The target was the colicin D immunity protein domain-containing protein from Antrihabitans stalactiti.

Target sequence: MHDIRGAELKRGDRGGGLLPMIGRFVTGTSTAQEFELEYLIAFKNDVDRWPESQFALLDSLFADVDDYVADPALRAEVGGLDDDQLRDRARAVYESVGHNI

Starting nanobody, numbered sequentially along the chain: QVQLQESGGGLVQAGGSLRLSCAASGHTGRIQVMGWFRQAPGKEREFVGAILTKTGFASYADSVKDRFTISRDNAKNTVYLEMNNLKPEDTAVYYCAALVKLSPSSSAGSRQIYWGQGTQVTVSS

Here is the predicted structure of the unmutated complex.
């Protein structure tokens, strides 16, 4: 059962959870491309441990990450968020989830 | 719906190299991300690196940056982790993970993560 693995990640004192990951992107420590990969693959490990209102915010950010297109030429063809738009979305979620802690 | 099989683990001396493989089978056409995590005894599982299947962009944890490389083959059903200049602190069980898109929806509920059973890497000093 993969929930056990996600639960262990959430309990770590080393800051391996979703909030520190979002925070690194919001502050510019990680790039949008790095954040995209990290958030997509890590999200499912962590999501079951959040209250419904916070989960909705994190899920909306997942959708924004899914809409992100790093390559400007491709983005011109198919649309999607750029780096700054994604960071703005991440900041809004980070601030909202952080306030409720 | 997706099965992952790791291979290539083993015992290696510090400074040595090892190549892990992860073969995906089943409904592999919708794999969005493949990656590697590791868990050392008494520690929590940590991210090692991942690759976005659509573009080939790869990202790595700081602790392995410049020593580890993720690549994929042309069929995109197998990814590799090339580990160079191995250190004792790299000793862990290495897990392959795949994020699969279940539907076109952007909701996280439309994504499923799959894990391999893990392969042991032991770096002796």
């Amino acid at each position: 059962m993969h929930d056990i693995r996600g639960a262990e990640l959430k309990r770590g004192d080393r800051g391996g959870g979703l909030l520190p990951m979002i925070g690194r992107f919001v502050t510019g420590t990680s790039t949008a491309q790095e954040f995209e990969l990290e958030y997509l693959i890590a999200f499912k490990n962590d999501v079951d441990r959040w209250p419904e209102s916070q989960f909705a915010l994190l899920d909306s950010l997942f959708a924004d990450v899914d809409d992100y297109v790093a390559d400007p030429a491709l983005r011109a063809e198919v649309g999607g968020l750029d780096d700054d738009q994604l960071r703005d979305r991440a900041r809004a979620v980070y601030e909202s989830v952080g306030h409720n802690i | 719906q997706v099965q992952l099989q790791e291979s290539g683990g083993g015992l290696v001396q510090a400074g040595g190299s090892l190549r892990l493989s992860c073969a995906a089978s089943g409904h592999t056409g919708r794999i969005q991300v493949m990656g590697w995590f590791r868990q050392a005894p008494g520690k929590e599982r940590e991210f090692v690196g991942a690759i976005l299947t659509k573009t080939g962009f790869a990202s790595y944890a700081d602790s392995v940056k410049d020593r580890f490389t993720i690549s994929r083959d042309n069929a995109k059903n197998t990814v590799y982790l090339e580990m160079n200049n191995l250190k004792p602190e790299d000793t862990a069980v290495y897990y392959c993970a795949a994020l699969v898109k279940l539907s076109p929806s952007s909701s996280a509920g439309s994504r499923q993560i799959y894990w391999g059973q893990g392969t042991q890497v032991t770096v002796s000093s």

All structures and outcomes described here were predicted by computation, and none was checked by experiment.

The first variant carried glutamate in place of Ala108, a CDR3 residue that lay against the target's Phe43 and Phe62 and hydrogen-bonded through its backbone to Lys44 and Asp59. Following this change, the complex was predicted to be less stable, and the starting design remained the template. The variant could not be placed reliably on the target. A long, acidic side chain was probably ill suited to a site bounded by aromatic rings and an aspartate.

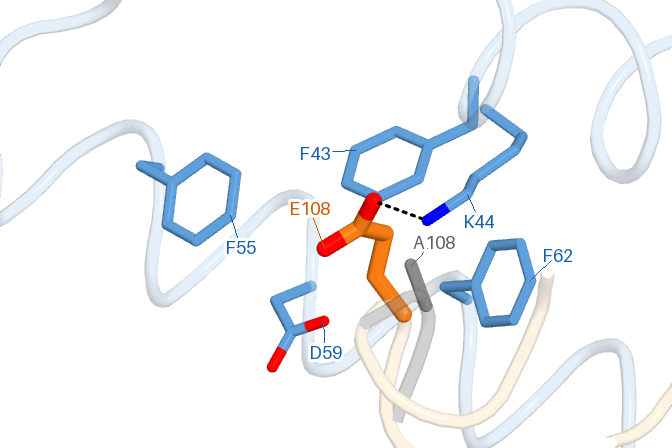
Glutamate (orange) in place of the binder's Ala108 (gray), with the target's Phe43, Lys44, Phe55, Asp59 and Phe62 (blue). The close-ups each come from a single predicted structure, whose polar contacts are dashed; a bond that most other predictions lack is treated as absent in the text.

In CDR2, glutamate was tried in place of Phe57, whose ring rested on the target's helical Gln33, Glu34 and Leu37. After this change, the binder was expected to hold on more loosely than the template. Its position became uncertain, plausibly because a nonpolar face had given way to a negative charge beside the target's Glu34.

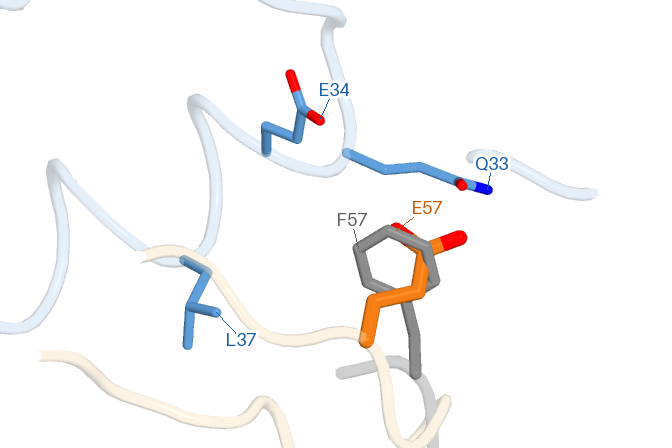
Glutamate at binder position 57, with the target's Gln33, Glu34 and Leu37.

Serine in place of the same Phe57 was combined with methionine in place of Ser107, which in CDR3 only grazed the target's Asp59 and Phe62. Bearing these substitutions, the binder was predicted to bind far less strongly. No dependable arrangement emerged. Serine would leave bare much of the surface the ring had covered, although the methionine may also have contributed.

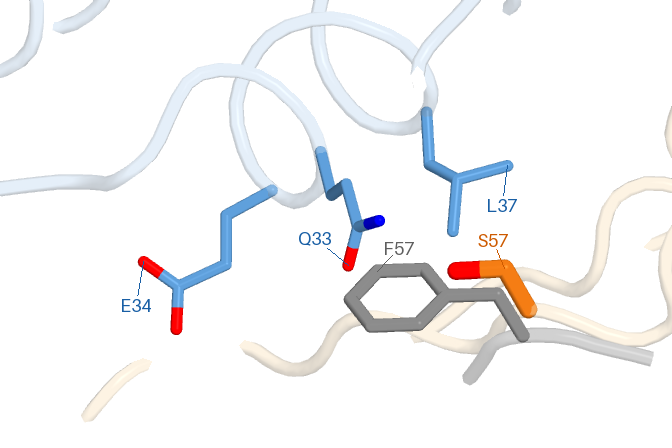
Serine at binder position 57, with the target's Gln33, Glu34 and Leu37.

Tryptophan was introduced in place of Ser106, a CDR3 residue that touched the target's Ala63 and Asp66 and hydrogen-bonded to the latter. The resulting complex was computed to be much less stable. The binder had no well-defined position, suggesting that the loop ran too close to the target helix to accommodate an indole ring.

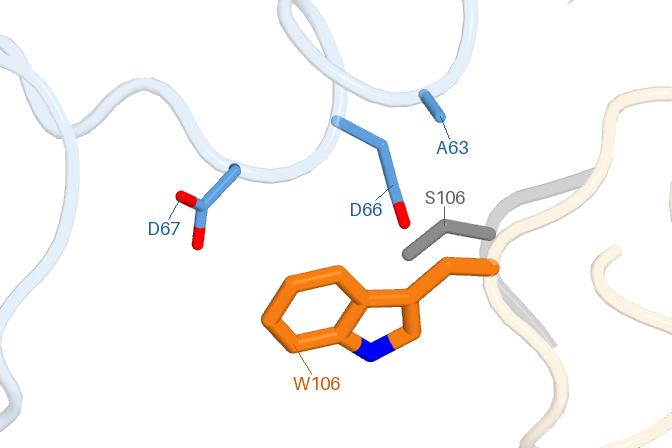
Tryptophan at binder position 106, with the target's Ala63, Asp66 and Asp67.

Isoleucine in place of Phe57 put a branched hydrocarbon where the ring had met the target's Gln33, Glu34 and Leu37. After this change, the modelled hold was looser than the template's. The binding geometry was again unresolved. Nonpolar character alone was apparently insufficient without the breadth and flatness of the ring.

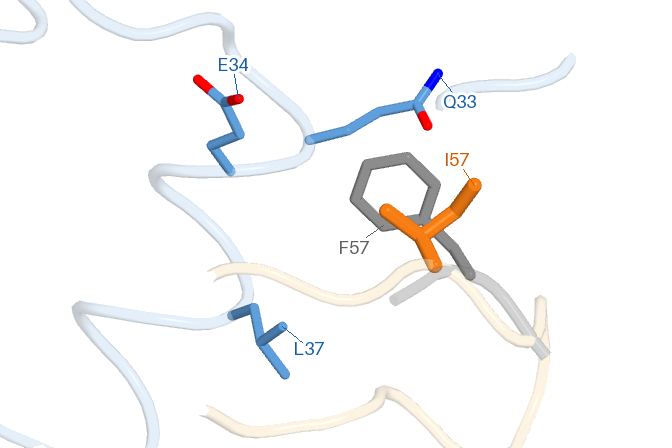
Isoleucine at binder position 57, with the target's Gln33, Glu34 and Leu37.

The next variant had arginine in place of Gln32 in CDR1 and tyrosine in place of Arg111 in CDR3. Gln32 had hydrogen-bonded to the target's Asp66, while Arg111 had formed a salt bridge with that aspartate, leaned on Phe62 and made a backbone hydrogen bond to Lys44. Bearing both substitutions, the binder was predicted to bind more strongly, and it became the template.

Arg32 formed salt bridges with the target's Glu36 and Asp66 and lay along Leu40. Tyr111 kept the backbone bond, packed against Lys44, Phe62 and Asp66, and hydrogen-bonded to Asp66. Elsewhere, the binder's Lys101 paired with Asp66, and its Ala50 met the target's Leu37. The aspartate thus retained positive partners while a ring covered the adjoining surface, a likely advantage that could not be assigned to either change alone.

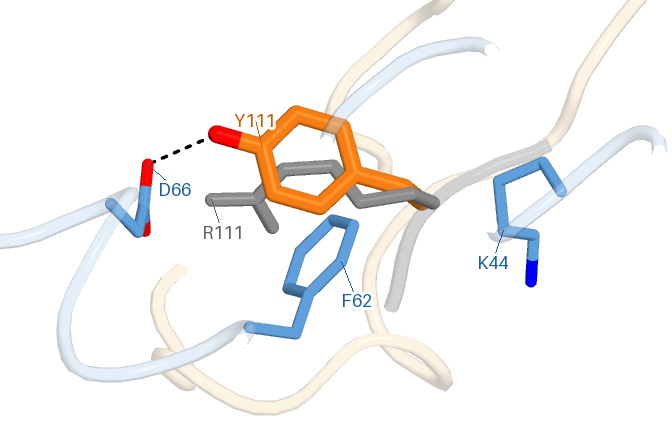
Tyrosine at binder position 111, with the target's Lys44, Phe62 and Asp66.

Within CDR2, proline in place of Ile51 was paired with arginine in place of Phe57. Ile51 had only brushed the target's Leu37, and Phe57 now rested on Gln33 and Glu34. Following these changes, the predicted complex was far less stable, and no trustworthy placement was found. Loss of the ring, distortion of the backbone by proline, or both could have been responsible.

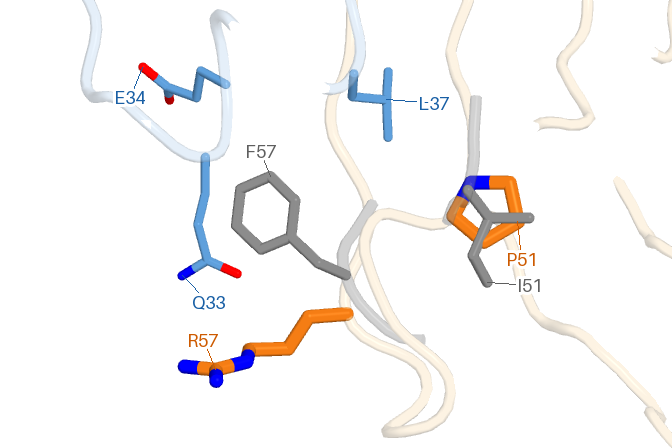
Arginine at binder position 57 and proline at 51, superimposed on the template's pose, with the target's Gln33, Glu34 and Leu37.

Valine in place of Ala58, a CDR2 residue at the fringe of the target's Leu37, was tested with glutamine in place of Tyr111, which spanned Lys44, Phe62 and Asp66. After these changes, the binder was expected to hold on more loosely. Val58 made no persistent contact. Gln111 preserved the hydrogen bonds and still touched Phe62, but no longer packed against Lys44 or Asp66. The binder's Arg32 also left the target's Leu40, and its Ala108 lost the bond to Asp59. Hydrogen bonding seemed not to compensate for the missing ring, though an effect of valine could not be excluded.

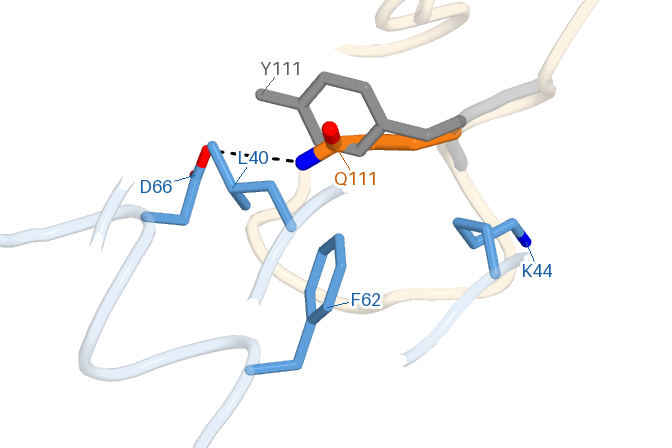
Glutamine at binder position 111, with the target's Leu40, Lys44, Phe62 and Asp66.

Glutamate was then put in place of Ser59, which in CDR2 made only glancing contact with the target's Glu34, Leu37 and Glu38. Bearing this substitution, the binder was computed to bind more strongly, and it was adopted as the template. Glu59 packed against the target's Arg11 and Glu38 and formed a salt bridge with Arg11, which presumably outweighed repulsion from Glu38.

The binder also shifted. Its Arg32 gained a hydrogen bond to the backbone of the target's Val65, and its Thr55 gained one to Gln33. In the framework, Phe37 parted from the target's Ile41, and Arg45 from Asn45.

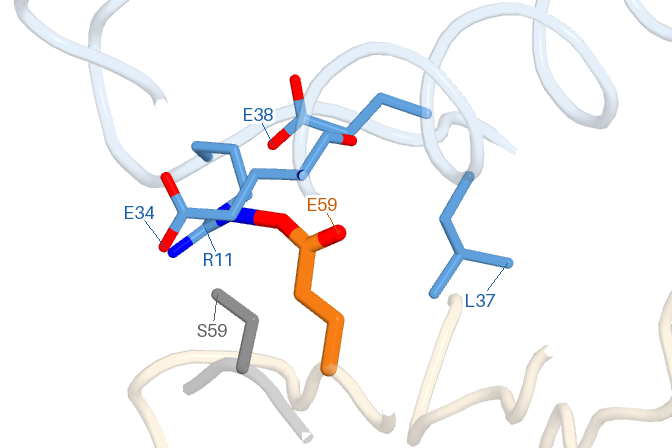
Glutamate at binder position 59, with the target's Arg11, Glu34, Leu37 and Glu38.

Valine was tried in place of Phe57, which still covered the target's Gln33 and Glu34. Following this change, the complex was predicted to be much less stable. Val57 reached only Gln33, the binder's Thr55 lost its bond to that residue, and its Val33 drew away from the target's Leu40. The ring therefore appeared to steady neighboring contacts as well as making its own.

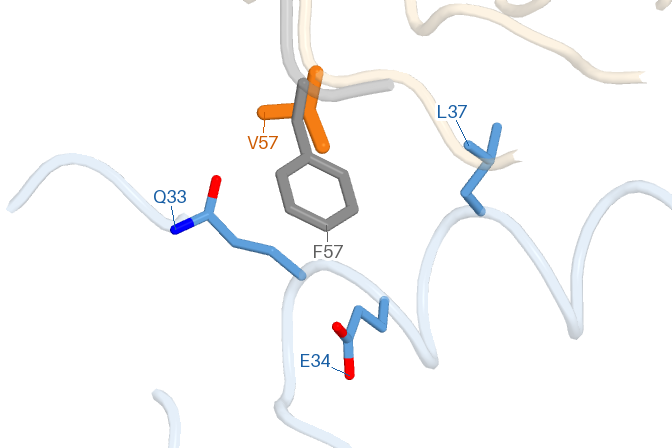
Valine at binder position 57, with the target's Gln33, Glu34 and Leu37.

Methionine in place of Tyr111 removed the phenolic group that lay across the target's Lys44, Phe62 and Asp66. After this change, the predicted hold was looser than the template's. Met111 retained only the backbone bond to Lys44 and the contact with Phe62, and the binder's Arg32 lost touch with the target's Leu40 and Val65. New contacts from the binder's Phe47 to Arg11 and its Ile113 to Leu9 evidently did not compensate. Tyrosine probably suited the site by supplying both a broad surface and a hydroxyl for Asp66.

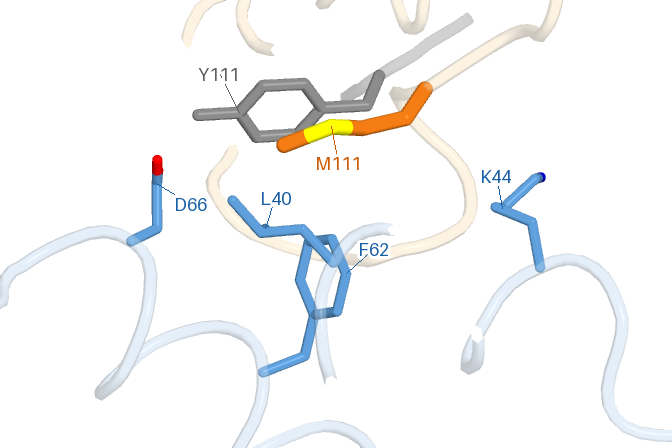
Methionine at binder position 111, with the target's Leu40, Lys44, Phe62 and Asp66.

Another variant combined lysine in place of Arg32 with tyrosine in place of Ser106. Arg32 had engaged the target's Glu36, Leu40, Val65 and Asp66, and Ser106 had touched Ala63 and hydrogen-bonded to Asp66. Bearing these substitutions, the binder was expected to bind far less strongly.

Lys32 kept only the salt bridge to Asp66, and Tyr106 packed on Ala63 and Asp66 without the hydrogen bond. The binder's Thr55 released the target's Gln33, although its framework gained contacts with Arg11, Asp13 and Ile41. Lysine lacks the wide guanidinium group that lets arginine serve several partners, but bulk at position 106 was also suspect, given the tryptophan result.

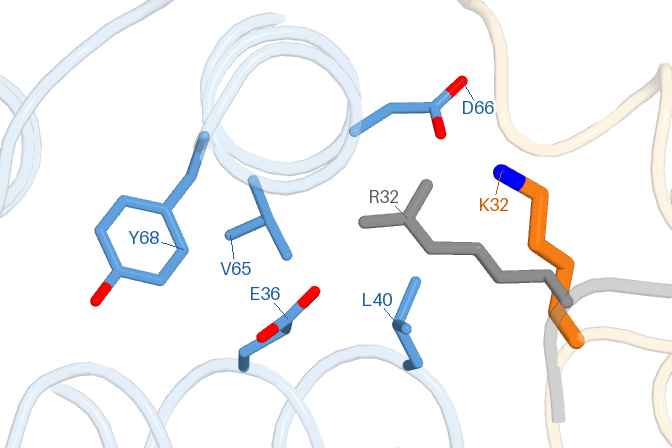
Lysine at binder position 32, with the target's Glu36, Leu40, Val65, Asp66 and Tyr68.

Tyrosine was next put in place of Ile51, at the margin of the target's Leu37. Following this change, the modelled complex was about equally stable, and the template was retained. Tyr51 remained just as peripheral, and the binder's Arg32 lost its bond to the target's Val65. The added ring apparently found nothing to cover.

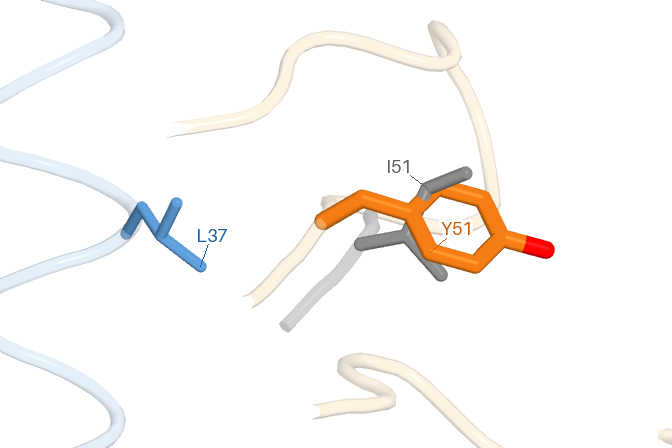
Tyrosine at binder position 51, with the target's Leu37.

Histidine in place of Arg32, the partner of the target's Glu36 and Asp66, accompanied tyrosine in place of Leu99, a CDR3 residue resting on the target's Leu40. After these changes, the binder was predicted to hold on much more loosely. It shifted on the surface, leaving His32 scarcely in reach of Asp66. Tyr99 exchanged Leu40 for Ile41, Lys44 and a hydrogen bond to Asn45, and the binder's Phe47 also met Ile41. The short, largely neutral histidine could not reproduce the salt bridges, a likely cost, though tyrosine may have added to the disruption.

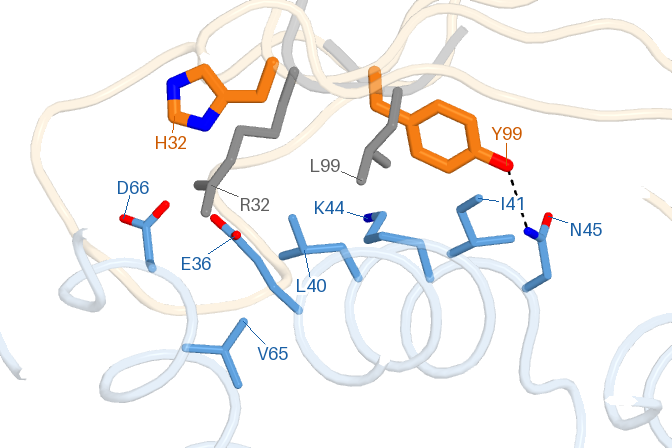
Tyrosine at binder position 99 and histidine at 32, with the target's Glu36, Leu40, Ile41, Lys44, Asn45, Val65 and Asp66.

Tyrosine was introduced in place of both Ala50 and Glu59 in CDR2. The alanine had sat against the target's Leu37, and the glutamate had paired with Arg11 beside Glu38. Bearing these substitutions, the binder was computed to bind far less strongly, and its placement was indeterminate. Crowding at Leu37 and loss of the salt bridge were both plausible causes.

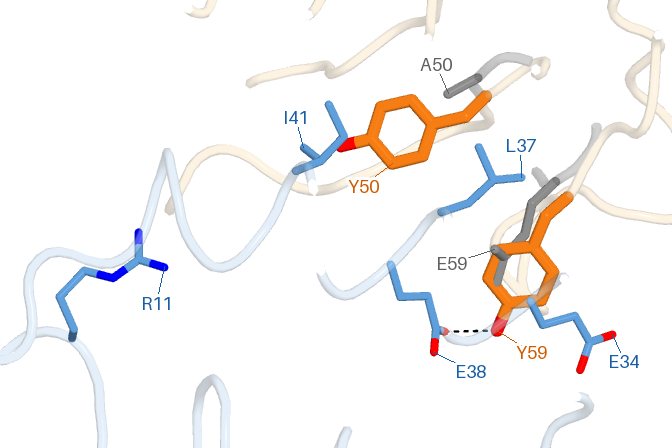
Tyrosines at binder positions 50 and 59, with the target's Arg11, Glu34, Leu37, Glu38 and Ile41.

Serine in place of Ala58 added a hydroxyl to a residue that only skimmed the target's Leu37. Following this change, predicted stability was essentially unchanged, and the template stood. Ser58 stayed at the edge of the interface. The binder's Phe47 and Tyr60 gained contacts with the target's Arg11, and its Asp62 with Asp13, without evident benefit.

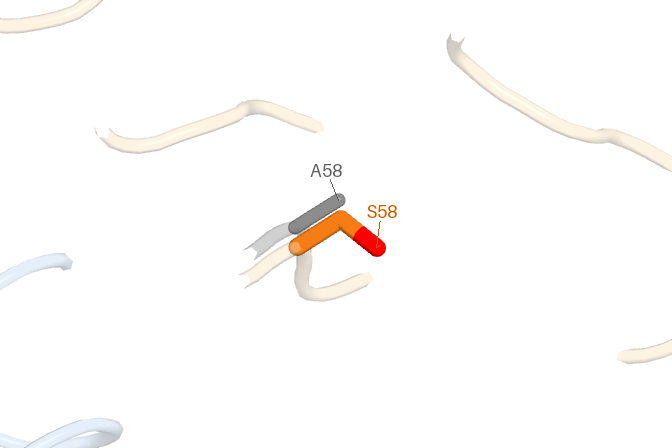
Serine at binder position 58, with no target residue near enough to be drawn.

Glycine was tried in place of Ser107, which lightly touched the target's Asp59 and Phe62. After this change, the binder was expected to hold on more tightly, and the variant became the template. Gly107 merely grazed those residues and Ala63, while the binder's Ser106 lost its contacts with Ala63 and Asp66. The contacts did not explain the gain; glycine may have allowed the loop a less strained conformation.

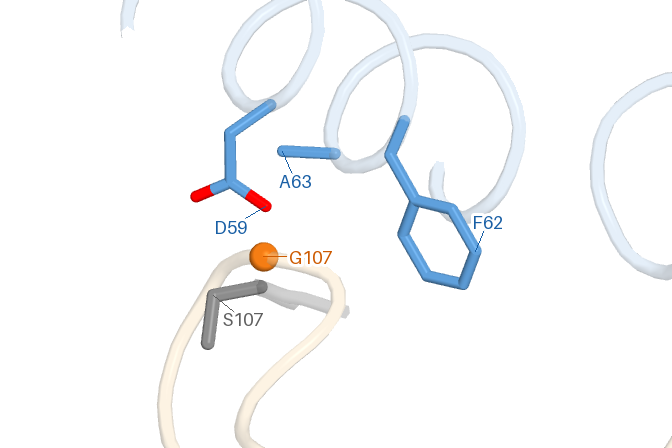
Glycine at binder position 107, with the target's Asp59, Phe62 and Ala63.

Glycine was also tested in place of Ala108, whose methyl group met the target's Phe43 and Phe62. Bearing this substitution, the binder was predicted to bind with about the same strength, and alanine was kept. Gly108 gave up the aromatic contacts but preserved the backbone bonds to Lys44 and Asp59. Together with the glutamate result, this suggested that a close backbone approach mattered more than the methyl group.

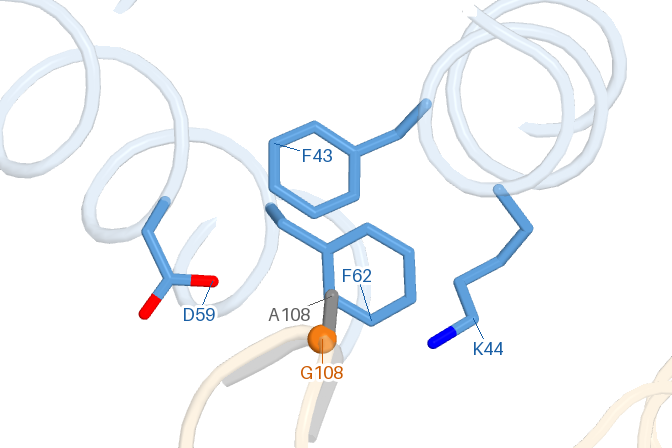
Glycine at binder position 108, with the target's Phe43, Lys44, Asp59 and Phe62.

Leucine in place of Val33 in CDR1 was combined with phenylalanine in place of Ile113 in CDR3. Val33 had touched the target's Leu37, Leu40 and Ile41, and Ile113 had lain against Lys44. Following these changes, the complex was predicted to be more stable, and both were kept. Leu33 packed on Leu40 and Ile41 but no longer on Leu37, while Phe113 extended across Ile41 as well as Lys44. The larger side chains probably filled the space over this nonpolar helix face more completely, though their separate contributions were unknown.

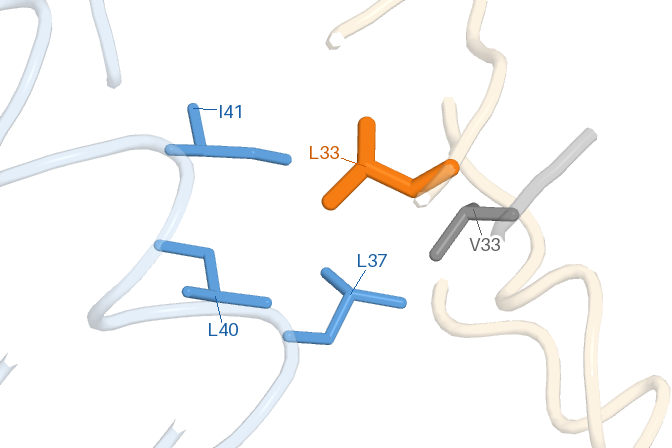
Leucine at binder position 33, with the target's Leu37, Leu40 and Ile41.

This variant was the best overall. With Arg32, Leu33, Glu59, Gly107, Tyr111 and Phe113, it had a confidently modelled interface and was predicted to bind far more strongly than the starting nanobody.

Final sequence: QVQLQESGGGLVQAGGSLRLSCAASGHTGRIRLMGWFRQAPGKEREFVGAILTKTGFAEYADSVKDRFTISRDNAKNTVYLEMNNLKPEDTAVYYCAALVKLSPSSGAGSYQFYWGQGTQVTVSS

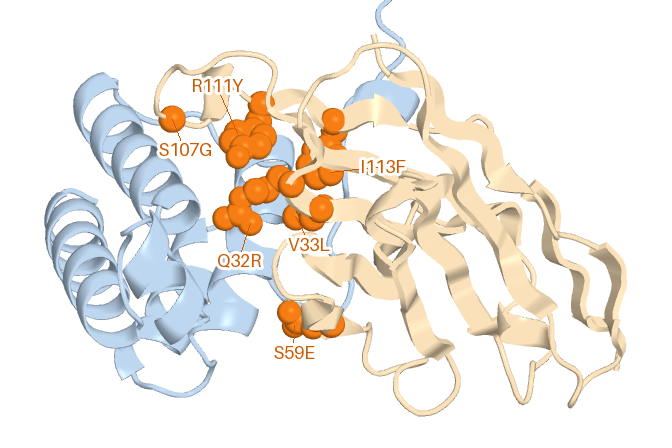
The final complex, with the target in pale blue, the binder in pale orange and the side chains that differ from the start as orange spheres.

For this target, the predictions favored nonpolar cover over Leu37, Leu40 and Ile41, supplied by the binder's Leu33, Ala50, Leu52, Leu99 and Phe113, with phenylalanine at position 57 lying across the target's Gln33, Glu34 and Leu37. Around this core they favored complementary charge. The binder's Arg32 bridged the target's Glu36 and Asp66, its Lys101 also paired with Asp66, and its Glu59 faced a basic target loop, pairing first with Arg11 and in the final model with Arg14. At binder position 111, tyrosine was preferred, combining packing on the target's Phe62 with a hydrogen bond to Asp66.

In CDR3, the predictions favored small residues at positions 106 to 108, with glycine at 107 and the backbone of 108 free to reach the target's Lys44 and Asp59. They argued against bulk at binder position 106, glutamate at 108, and loss of the ring at 57 or 111. On the less direct evidence of paired changes, they also disfavored giving up Arg32. Peripheral changes, tyrosine at 51 or serine at 58, offered no predicted advantage.